# Side-chain changes in a minibinder against an ArpU family transcriptional regulator

Target, an ArpU family transcriptional regulator: MERIEFVENVNLGVGIDQRATARKVRIFLKYTFSDYLIKAGYHRTDLTSPQLDVVGISAHSGSNSAESKMMRIFDMQNRCKAVYHAISCCKDSSKQPFRTILKSLYIDELEDWQVADKIGYSDSRYDDLKRYALCQFADAIDTWKTLYEVNIPDLKVPEK

Starting binder: DDEEELQEELEEVFLADADDPEERRRSRRFIRRYVRSWRRRRENGEDDDDDFDFDEDEEDEEE

Predicted structure:
């Protein structure tokens, strides 16, 4: 347990300011992700539905102006999907419950104390785990924004 | 300057893909409030990971 987890954590932490990265991710997930959802026509809980792809496909158009509006909607929907996949691919074990933390905070909109209680950790340990989860998200979103071909800002802050 | 770096980071998050002038104006206002709150906490010696409470500032704007 110790050696494998240590190697994975070192790989995530090289060259970044973890506190600044976590802050940038928190702001992104709380405010920018909300804006994407509104523009996509989604509610946060829609992303957990097995019917997401069916619900998210709704448009056809015969005009250039309507086509441009629909392409923006599809772009926002793809950003939401990229965000959800980045959360979903995070580690989720009893010692590293990062996916549970992120879904509880940013999909289910629970408070920090509710999530700490849910995963069974002290406030101090929860704060550490939350920071690690946010940093893992910052790395994971790079892959998913590329796969979905969407323009999500870089959330990693380099260490000075 | 840490404050200037924070402002640039927030601008990347909020303004990079915002074409609507009213949306840009709202985002700049949020960034200014966030930076002001962050500076105040640092001046008070607080090391916070807490999120900015946007709703409290909205009440102050309604006179």
């Amino acid at each position: 347990m110790e050696r494998i987890e240590f190697v994975e954590n070192v790989n995530l932490g090289v060259g970044i300011d973890q506190r600044a990265t976590a802050r940038k991710v928190r702001i992104f997930l709380k405010y920018t992700f909300s804006d994407y959802l509104i523009k996509a026509g989604y509610h946060r809980t829609d992303l957990t539905s097995p019917q997401l792809d069916v619900v998210g496909i709704s448009a056809h158009s015969g005009s250039n102006s309507a086509e441009s509006k629909m392409m923006r909607i599809f772009d926002m929907q793809n950003r939401c999907k990229a965000v959800y996949h980045a959360i979903s691919c995070c580690k989720d074990s009893s010692k590293q419950p990062f996916r549970t933390i992120l879904k509880s905070l940013y999909i289910d909109e629970l408070e920090d104390w509710q999530v700490a209680d849910k995963i069974g950790y002290s406030d101090s340990r929860y704060d550490d785990l939350k920071r690690y989860a946010l940093c893992q998200f910052a790395d994971a979103i790079d892959t998913w924004k590329t796969l979905y071909e969407v323009n999500i800002p870089d959330l990693k802050v380099p260490e000075k | 300057d840490d404050e200037e770096e924070l402002q640039e980071e927030l601008e990347e998050v909020f303004l990079a893909d915002a074409d609507d002038p009213e949306e840009r104006r709202r985002s700049r206002r949020f960034i200014r409030r966030y930076v002001r709150s962050w500076r105040r906490r640092r001046e008070n010696g607080e090391d916070d990971d807490d999120d900015f409470d946007f709703d409290e500032d909205e009440e102050d704007e309604e006179e």

All structures and binding effects described here are computed, and should be read as plausible predictions rather than measurements.

## Round 1: isoleucine in place of Glu9

Isoleucine in place of Glu9, in the binder's first helix, is predicted to boost binding. The glutamate lies against target Lys24 and Val157 without forming a salt bridge, and isoleucine keeps the Lys24 contact. A nonpolar side chain probably suits the hydrocarbon stem of that lysine better. Elsewhere, binder Asp2 and Glu5 pair with target Arg19, while salt bridges to target Lys160 and Arg26 are lost. This design becomes the running best.

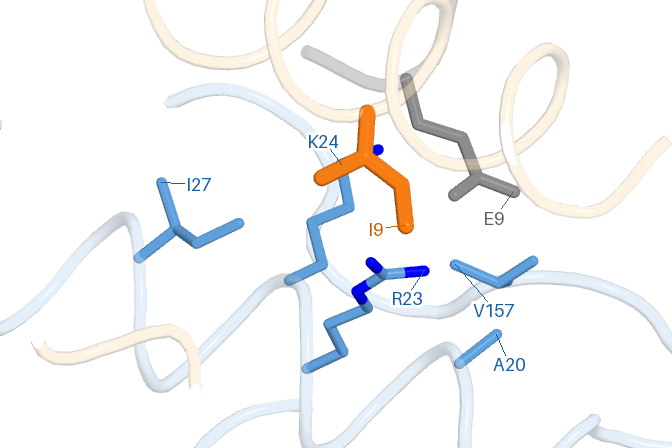
Isoleucine in place of Glu9 near target Lys24 and Val157, with the old side chain gray, the new one orange and target residues blue. The close-ups each come from a single predicted structure, whose polar contacts are dashed; the description keeps to bonds found in a majority of the models.

## Round 2: valine in place of Ile9, aspartate in place of Glu12, lysine in place of Glu23

With valine at 9, aspartate at 12 and lysine at 23, the binder ranks worse. The shorter Val9 and Asp12 both still reach target Lys24, and Asp12 keeps the salt bridge. In the second helix, reversing the charge at 23 removes a salt bridge to target Lys39. The pairings with target Arg19 also disappear. These losses may explain the decline, but no single change can be blamed.

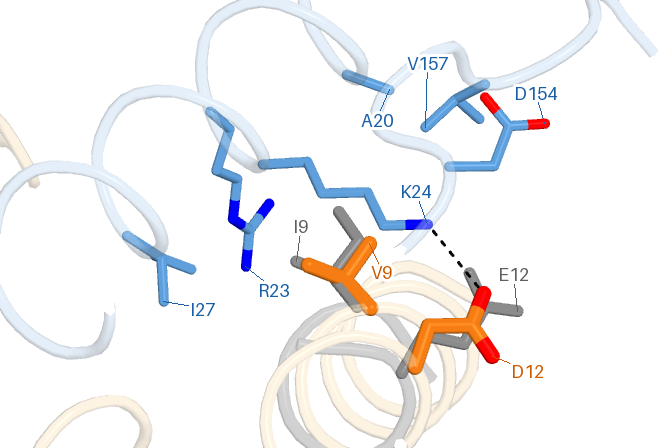
Valine in place of Ile9 and aspartate in place of Glu12, with target Arg23, Lys24 and Ile27.

## Round 3: glutamine in place of Asp17

Predicted affinity decreases sharply with glutamine in place of binder Asp17. In the running best, this aspartate, in the loop after the first helix, forms salt bridges with target Arg72 and Arg79. The variant cannot be placed reliably on the target. Glutamine is longer and uncharged, so a close electrostatic fit is probably lost.

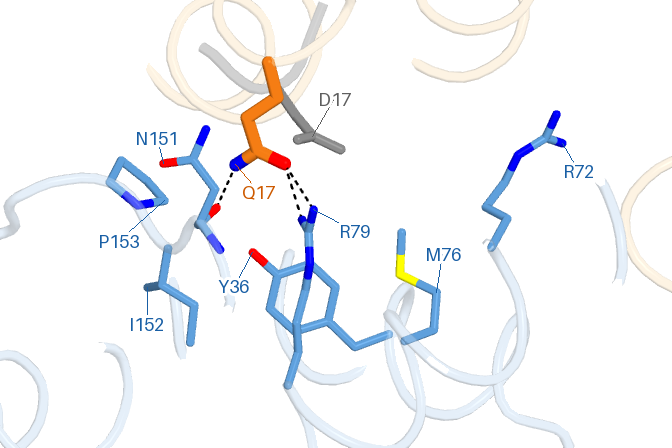
Glutamine in place of binder Asp17, with target Arg72, Met76 and Arg79.

## Round 4: leucine in place of Val13, glutamate in place of Asp49

The binder with leucine at 13 and glutamate at 49 is predicted to bind better. Val13, in the first helix, touches target Lys24 and Phe28. The larger leucine also reaches Ile27 and Pro153, apparently filling this nonpolar patch more completely. Loop residue Asp49 has no lasting partner, whereas the longer glutamate rests against target Arg26 and forms a salt bridge with it. Binder Phe14 gains contact with target Thr32, although binder Asp17 loses Arg72. Either change could supply the benefit, and both enter the running best.

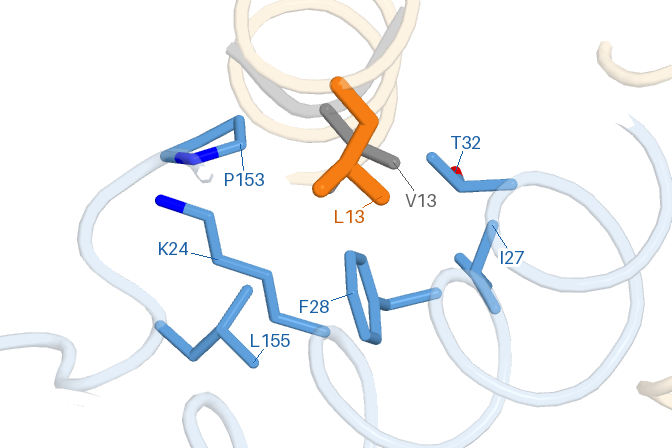
Leucine in place of Val13, among target Lys24, Ile27, Phe28 and Pro153.

## Round 5: glutamine in place of Ile9, leucine in place of Phe14, methionine in place of Phe54

Glutamine at 9, leucine at 14 and methionine at 54 together rank far worse. In the running best, Ile9 leans on target Lys24, Phe14 on Ile27, Tyr31 and Thr32, and loop residue Phe54 on Tyr31. The variant has no dependable binding mode. Making position 9 polar while removing aromatic rings from around Tyr31 may weaken too much nonpolar packing at once.

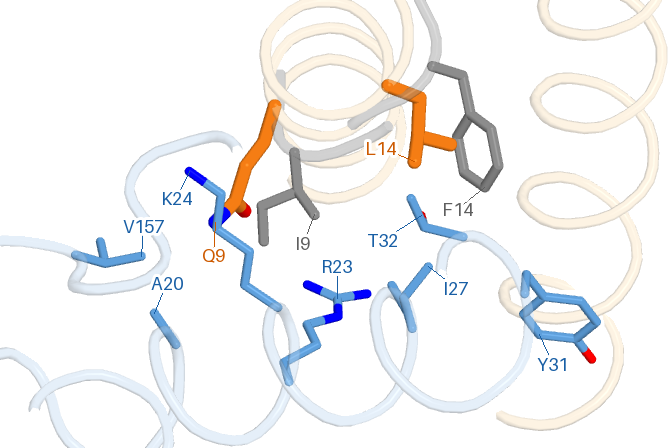
Leucine in place of Phe14 and glutamine in place of Ile9, laid onto the earlier pose beside target Lys24, Ile27 and Tyr31.

## Round 6: methionine in place of Glu5, isoleucine in place of Glu12

Methionine at 5 and isoleucine at 12 are predicted to diminish binding greatly. The original glutamates, both in the first helix, form salt bridges: Glu5 with target Arg23, and Glu12 with target Lys24. Neither replacement can pair with a charge, and the binder's position becomes uncertain. These pairings seem to outweigh any relief from removing the charge of Glu5 near target Asp17.

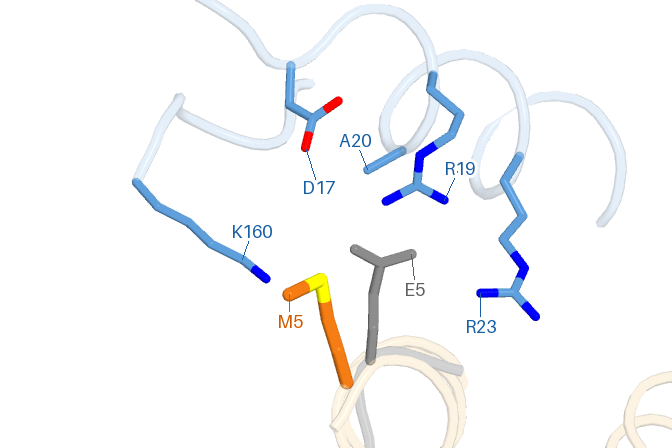
Methionine in place of Glu5, laid onto the earlier pose near target Asp17, Arg19 and Arg23.

## Round 7: tyrosine in place of Leu6, glutamate in place of Asp17, serine in place of Asp50

The design carrying tyrosine at 6, glutamate at 17 and serine at 50 ranks much worse. Beforehand, Leu6 in the first helix rests on target Arg23, binder Asp17 pairs with Arg79, and loop residue Asp50 only grazes Arg26. No convincing complex emerges afterwards. Glutamate preserves the charge at 17, so its extra length may matter, but the bulk of tyrosine or the lost charge at 50 could also be responsible.

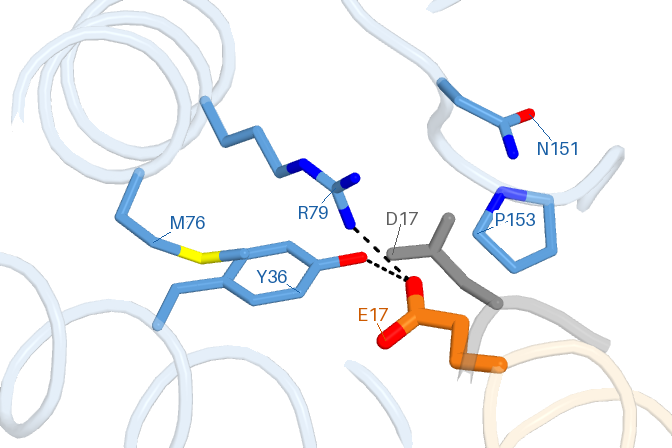
Glutamate in place of binder Asp17, with target Tyr36, Met76 and Arg79.

## Round 8: tryptophan in place of Ile9, tyrosine in place of Phe30

Tryptophan at 9 combined with tyrosine at 30 brings a large decrease in predicted affinity. Trp9 keeps the contact with target Lys24 and adds Ile27, while Tyr30, in the second helix, lies on target Tyr31 as phenylalanine did. Binder Glu12 gains contact with target Pro153, and binder Asp17 with Arg72 and Met76, but Glu5 and Leu6 both lose target Arg23. The large indole ring may displace the start of the first helix, although the contacts do not fully explain so steep a drop.

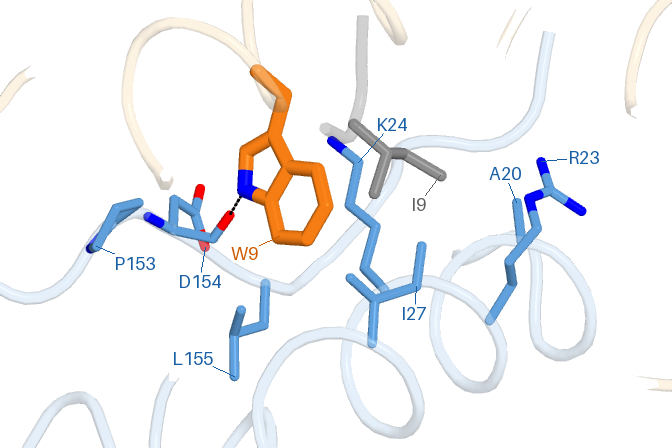
Tryptophan in place of Ile9, beside target Arg23, Lys24 and Ile27.

## Round 9: histidine in place of Tyr34, glutamine in place of Phe52

Histidine at 34 with glutamine at 52 is predicted to bind worse. Tyr34, in the second helix, spans target Ile27 and Tyr31, but the smaller histidine touches only Tyr31. Loop residue 52 keeps its backbone hydrogen bond to Tyr31 and loses its packing there. Binder Leu10 also leaves Ile27, which Asp50 now touches. Poorer nonpolar coverage of Ile27 is a plausible cause.

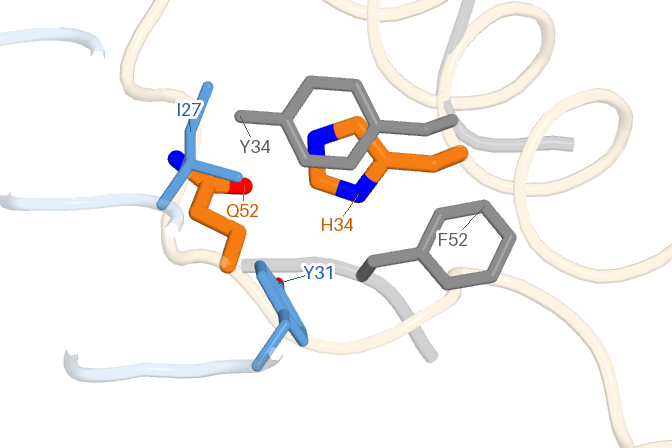
Histidine in place of Tyr34 and glutamine in place of Phe52, with target Ile27 and Tyr31.

## Round 10: lysine in place of Glu12

Lysine in place of Glu12 ranks far worse. The glutamate's salt bridge with target Lys24 is no longer possible, and the model finds no settled position for the binder. A positive charge facing Lys24 probably turns attraction into repulsion. Because this change is made alone, it is good evidence that an acid suits position 12.

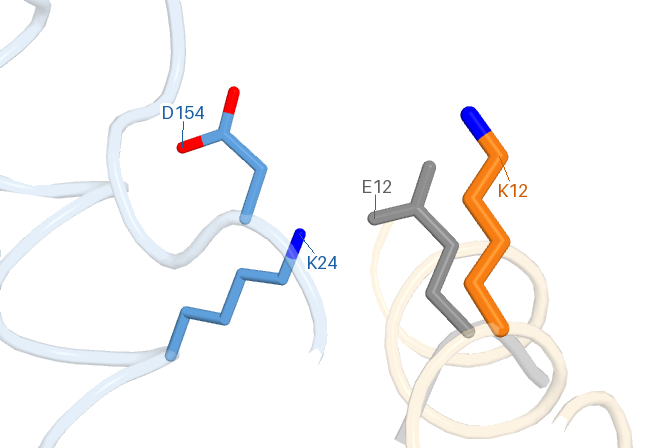
Lysine in place of Glu12, laid onto the earlier pose near target Lys24 and Asp154.

## Round 11: glutamate in place of Asp19

Predicted affinity is essentially unchanged with glutamate in place of Asp19. This loop aspartate has no consistent partner, whereas glutamate reaches target Arg72 and forms a salt bridge, as binder Asp17 now does too. Such pairings may be too exposed to water to add much. The running best keeps Asp19.

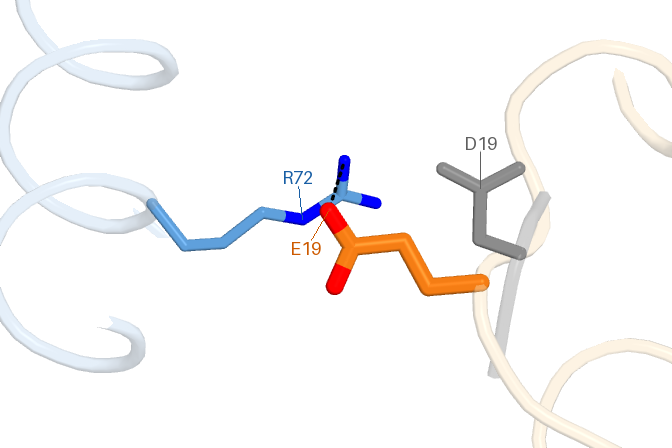
Glutamate in place of Asp19, beside target Arg72.

## Round 12: tyrosine in place of Ile9 and of Glu23

Tyrosines at both 9 and 23 are predicted to diminish binding severely. In the running best, Ile9 sits against target Lys24, and Glu23 pairs with target Lys39 and Arg72 despite lying near Asp35. The variant's placement is too uncertain to assign contacts. Crowding at 9 would agree with the tryptophan result, but losing the acid at 23 is an equally possible cause.

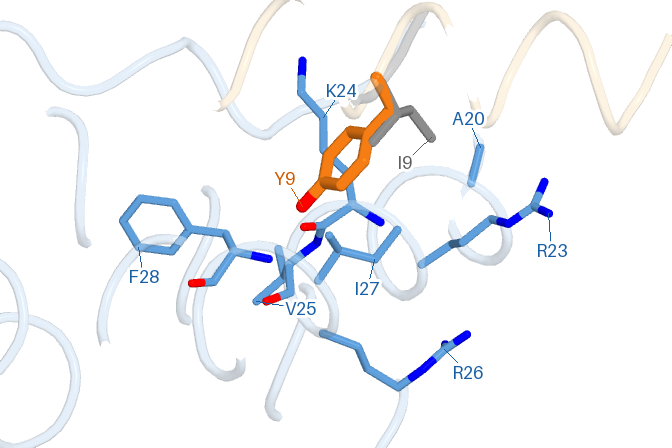
Tyrosine in place of Ile9, laid onto the earlier pose beside target Arg23, Lys24 and Ile27.

## Round 13: glutamine in place of Leu13, leucine in place of Phe14

With glutamine at 13 and leucine at 14, the binder is predicted to bind far worse, and no reliable complex forms. The original pair covers target Lys24, Ile27, Phe28, Tyr31, Thr32 and Pro153. A polar amide and a smaller side chain are probably poor substitutes on this largely nonpolar surface. Leu14 also appears in round 5, but never alone, so its own cost is unknown.

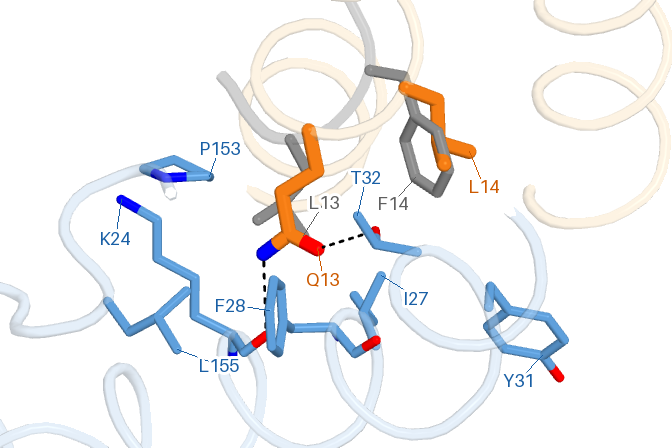
Glutamine in place of Leu13 and leucine in place of Phe14, with target Ile27, Phe28, Tyr31 and Pro153.

## Round 14: tyrosine in place of Glu49

Tyrosine in place of Glu49 decreases predicted affinity. The glutamate's packing and salt bridge with target Arg26 vanish, and tyrosine finds no stable partner. Binder Glu5 also loses its bridge to target Arg23. Together with round 4, this suggests that the loop benefits from an acid able to reach Arg26.

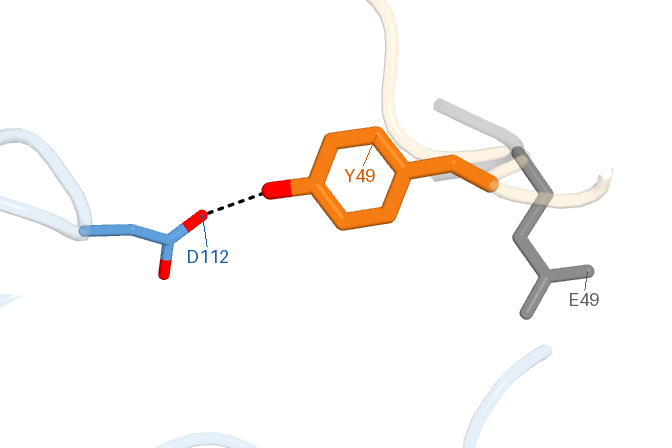
Tyrosine in place of Glu49, with the old binder laid onto the new pose and target Asp112 drawn.

## Round 15: valine in place of Leu6, asparagine in place of Leu13, serine in place of Asp17

Valine at 6, asparagine at 13 and serine at 17 rank far below the running best. The original residues contact target Arg23, the patch around Phe28, and Arg79, respectively, and the variant yields no trustworthy arrangement. A polar residue at 13 and an uncharged one at 17 echo rounds 13 and 3, though their separate costs cannot be resolved here.

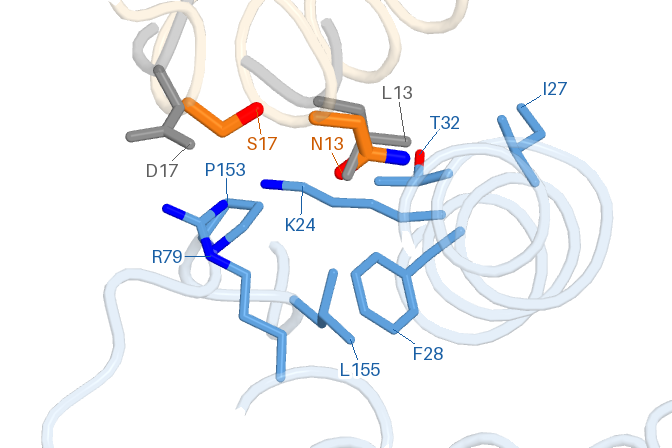
Asparagine in place of Leu13 and serine in place of binder Asp17, with target Phe28, Arg79 and Pro153.

## Round 16: lysine in place of Phe30, proline in place of Phe52, leucine in place of Phe54

Predicted affinity increases with lysine at 30, proline at 52 and leucine at 54. All three phenylalanines originally lie against target Tyr31. Binder Lys30 instead forms a salt bridge with target Asp35, Pro52 retains the backbone hydrogen bond to Tyr31, and Leu54 keeps packing against it. Binder Asp51 now rests on target Arg26, Lys30 and Tyr31. Binder Glu23 no longer sits near Asp35, though Phe14 loses Thr32. Better charge matching and a stiffer loop may both help, but no change is tested separately. All three join the running best.

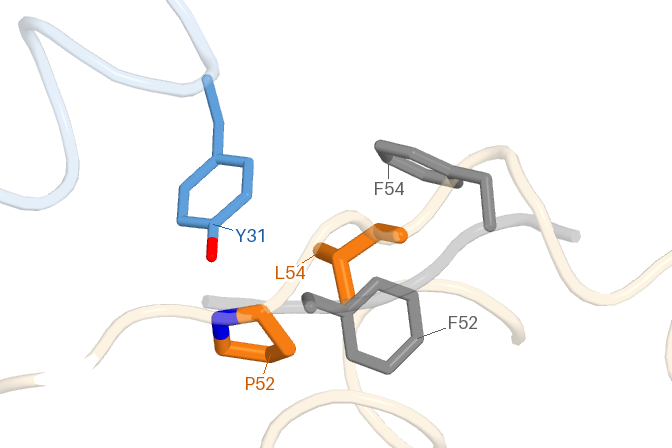
Proline in place of Phe52 and leucine in place of Phe54, around target Tyr31.

## The final design

The round 16 design is the best overall, carrying Ile9, Leu13, Lys30, Glu49, Pro52 and Leu54. It ranks far better than the starting binder, and its interface is predicted with confidence.

Final binder: DDEEELQEILEELFLADADDPEERRRSRRKIRRYVRSWRRRRENGEDDEDDPDLDEDEEDEEE

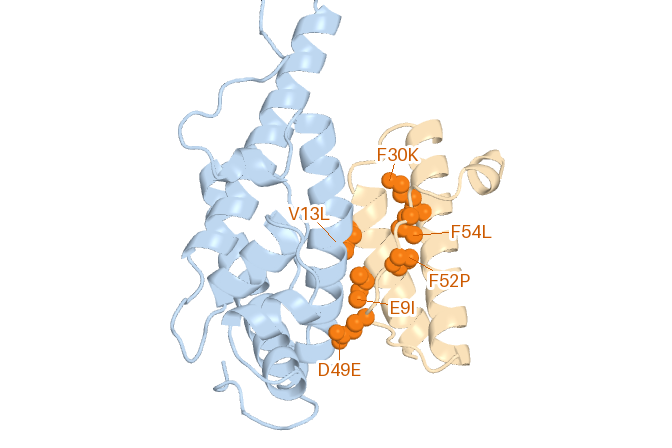
The final complex, with the target pale blue, the binder pale orange and side chains that differ from the start as orange spheres.

## What the predictions favor on this target

The predictions favor a nonpolar center over target Ile27, Phe28, Tyr31 and the stem of Lys24. The binder supplies medium-sized aliphatic side chains at 9, 10 and 13 and aromatic ones at 14 and 34, with Leu6 resting on target Arg23.

Around this center, they favor acids facing the target's basic residues. The clearest cases are binder Glu12 for Lys24, Asp17 for Arg79 and Glu49 near Arg26. In the final design, Asp51 holds the salt bridge to Arg26, while Asp2 and Glu5 pair with Arg19 and Arg23. Near target Tyr31, rings at 30, 52 and 54 appear dispensable when replaced together by a lysine that pairs with target Asp35, a proline that keeps the backbone hydrogen bond, and a leucine.

The predictions argue against reversing the charge at 12 or removing the acid at 17 or 49. Less directly, since these changes come only in combinations, they disfavor large rings at 9, polar residues at 13 and smaller side chains at 14 or 34. An extra salt bridge, such as that from position 19, does not by itself guarantee a better rank.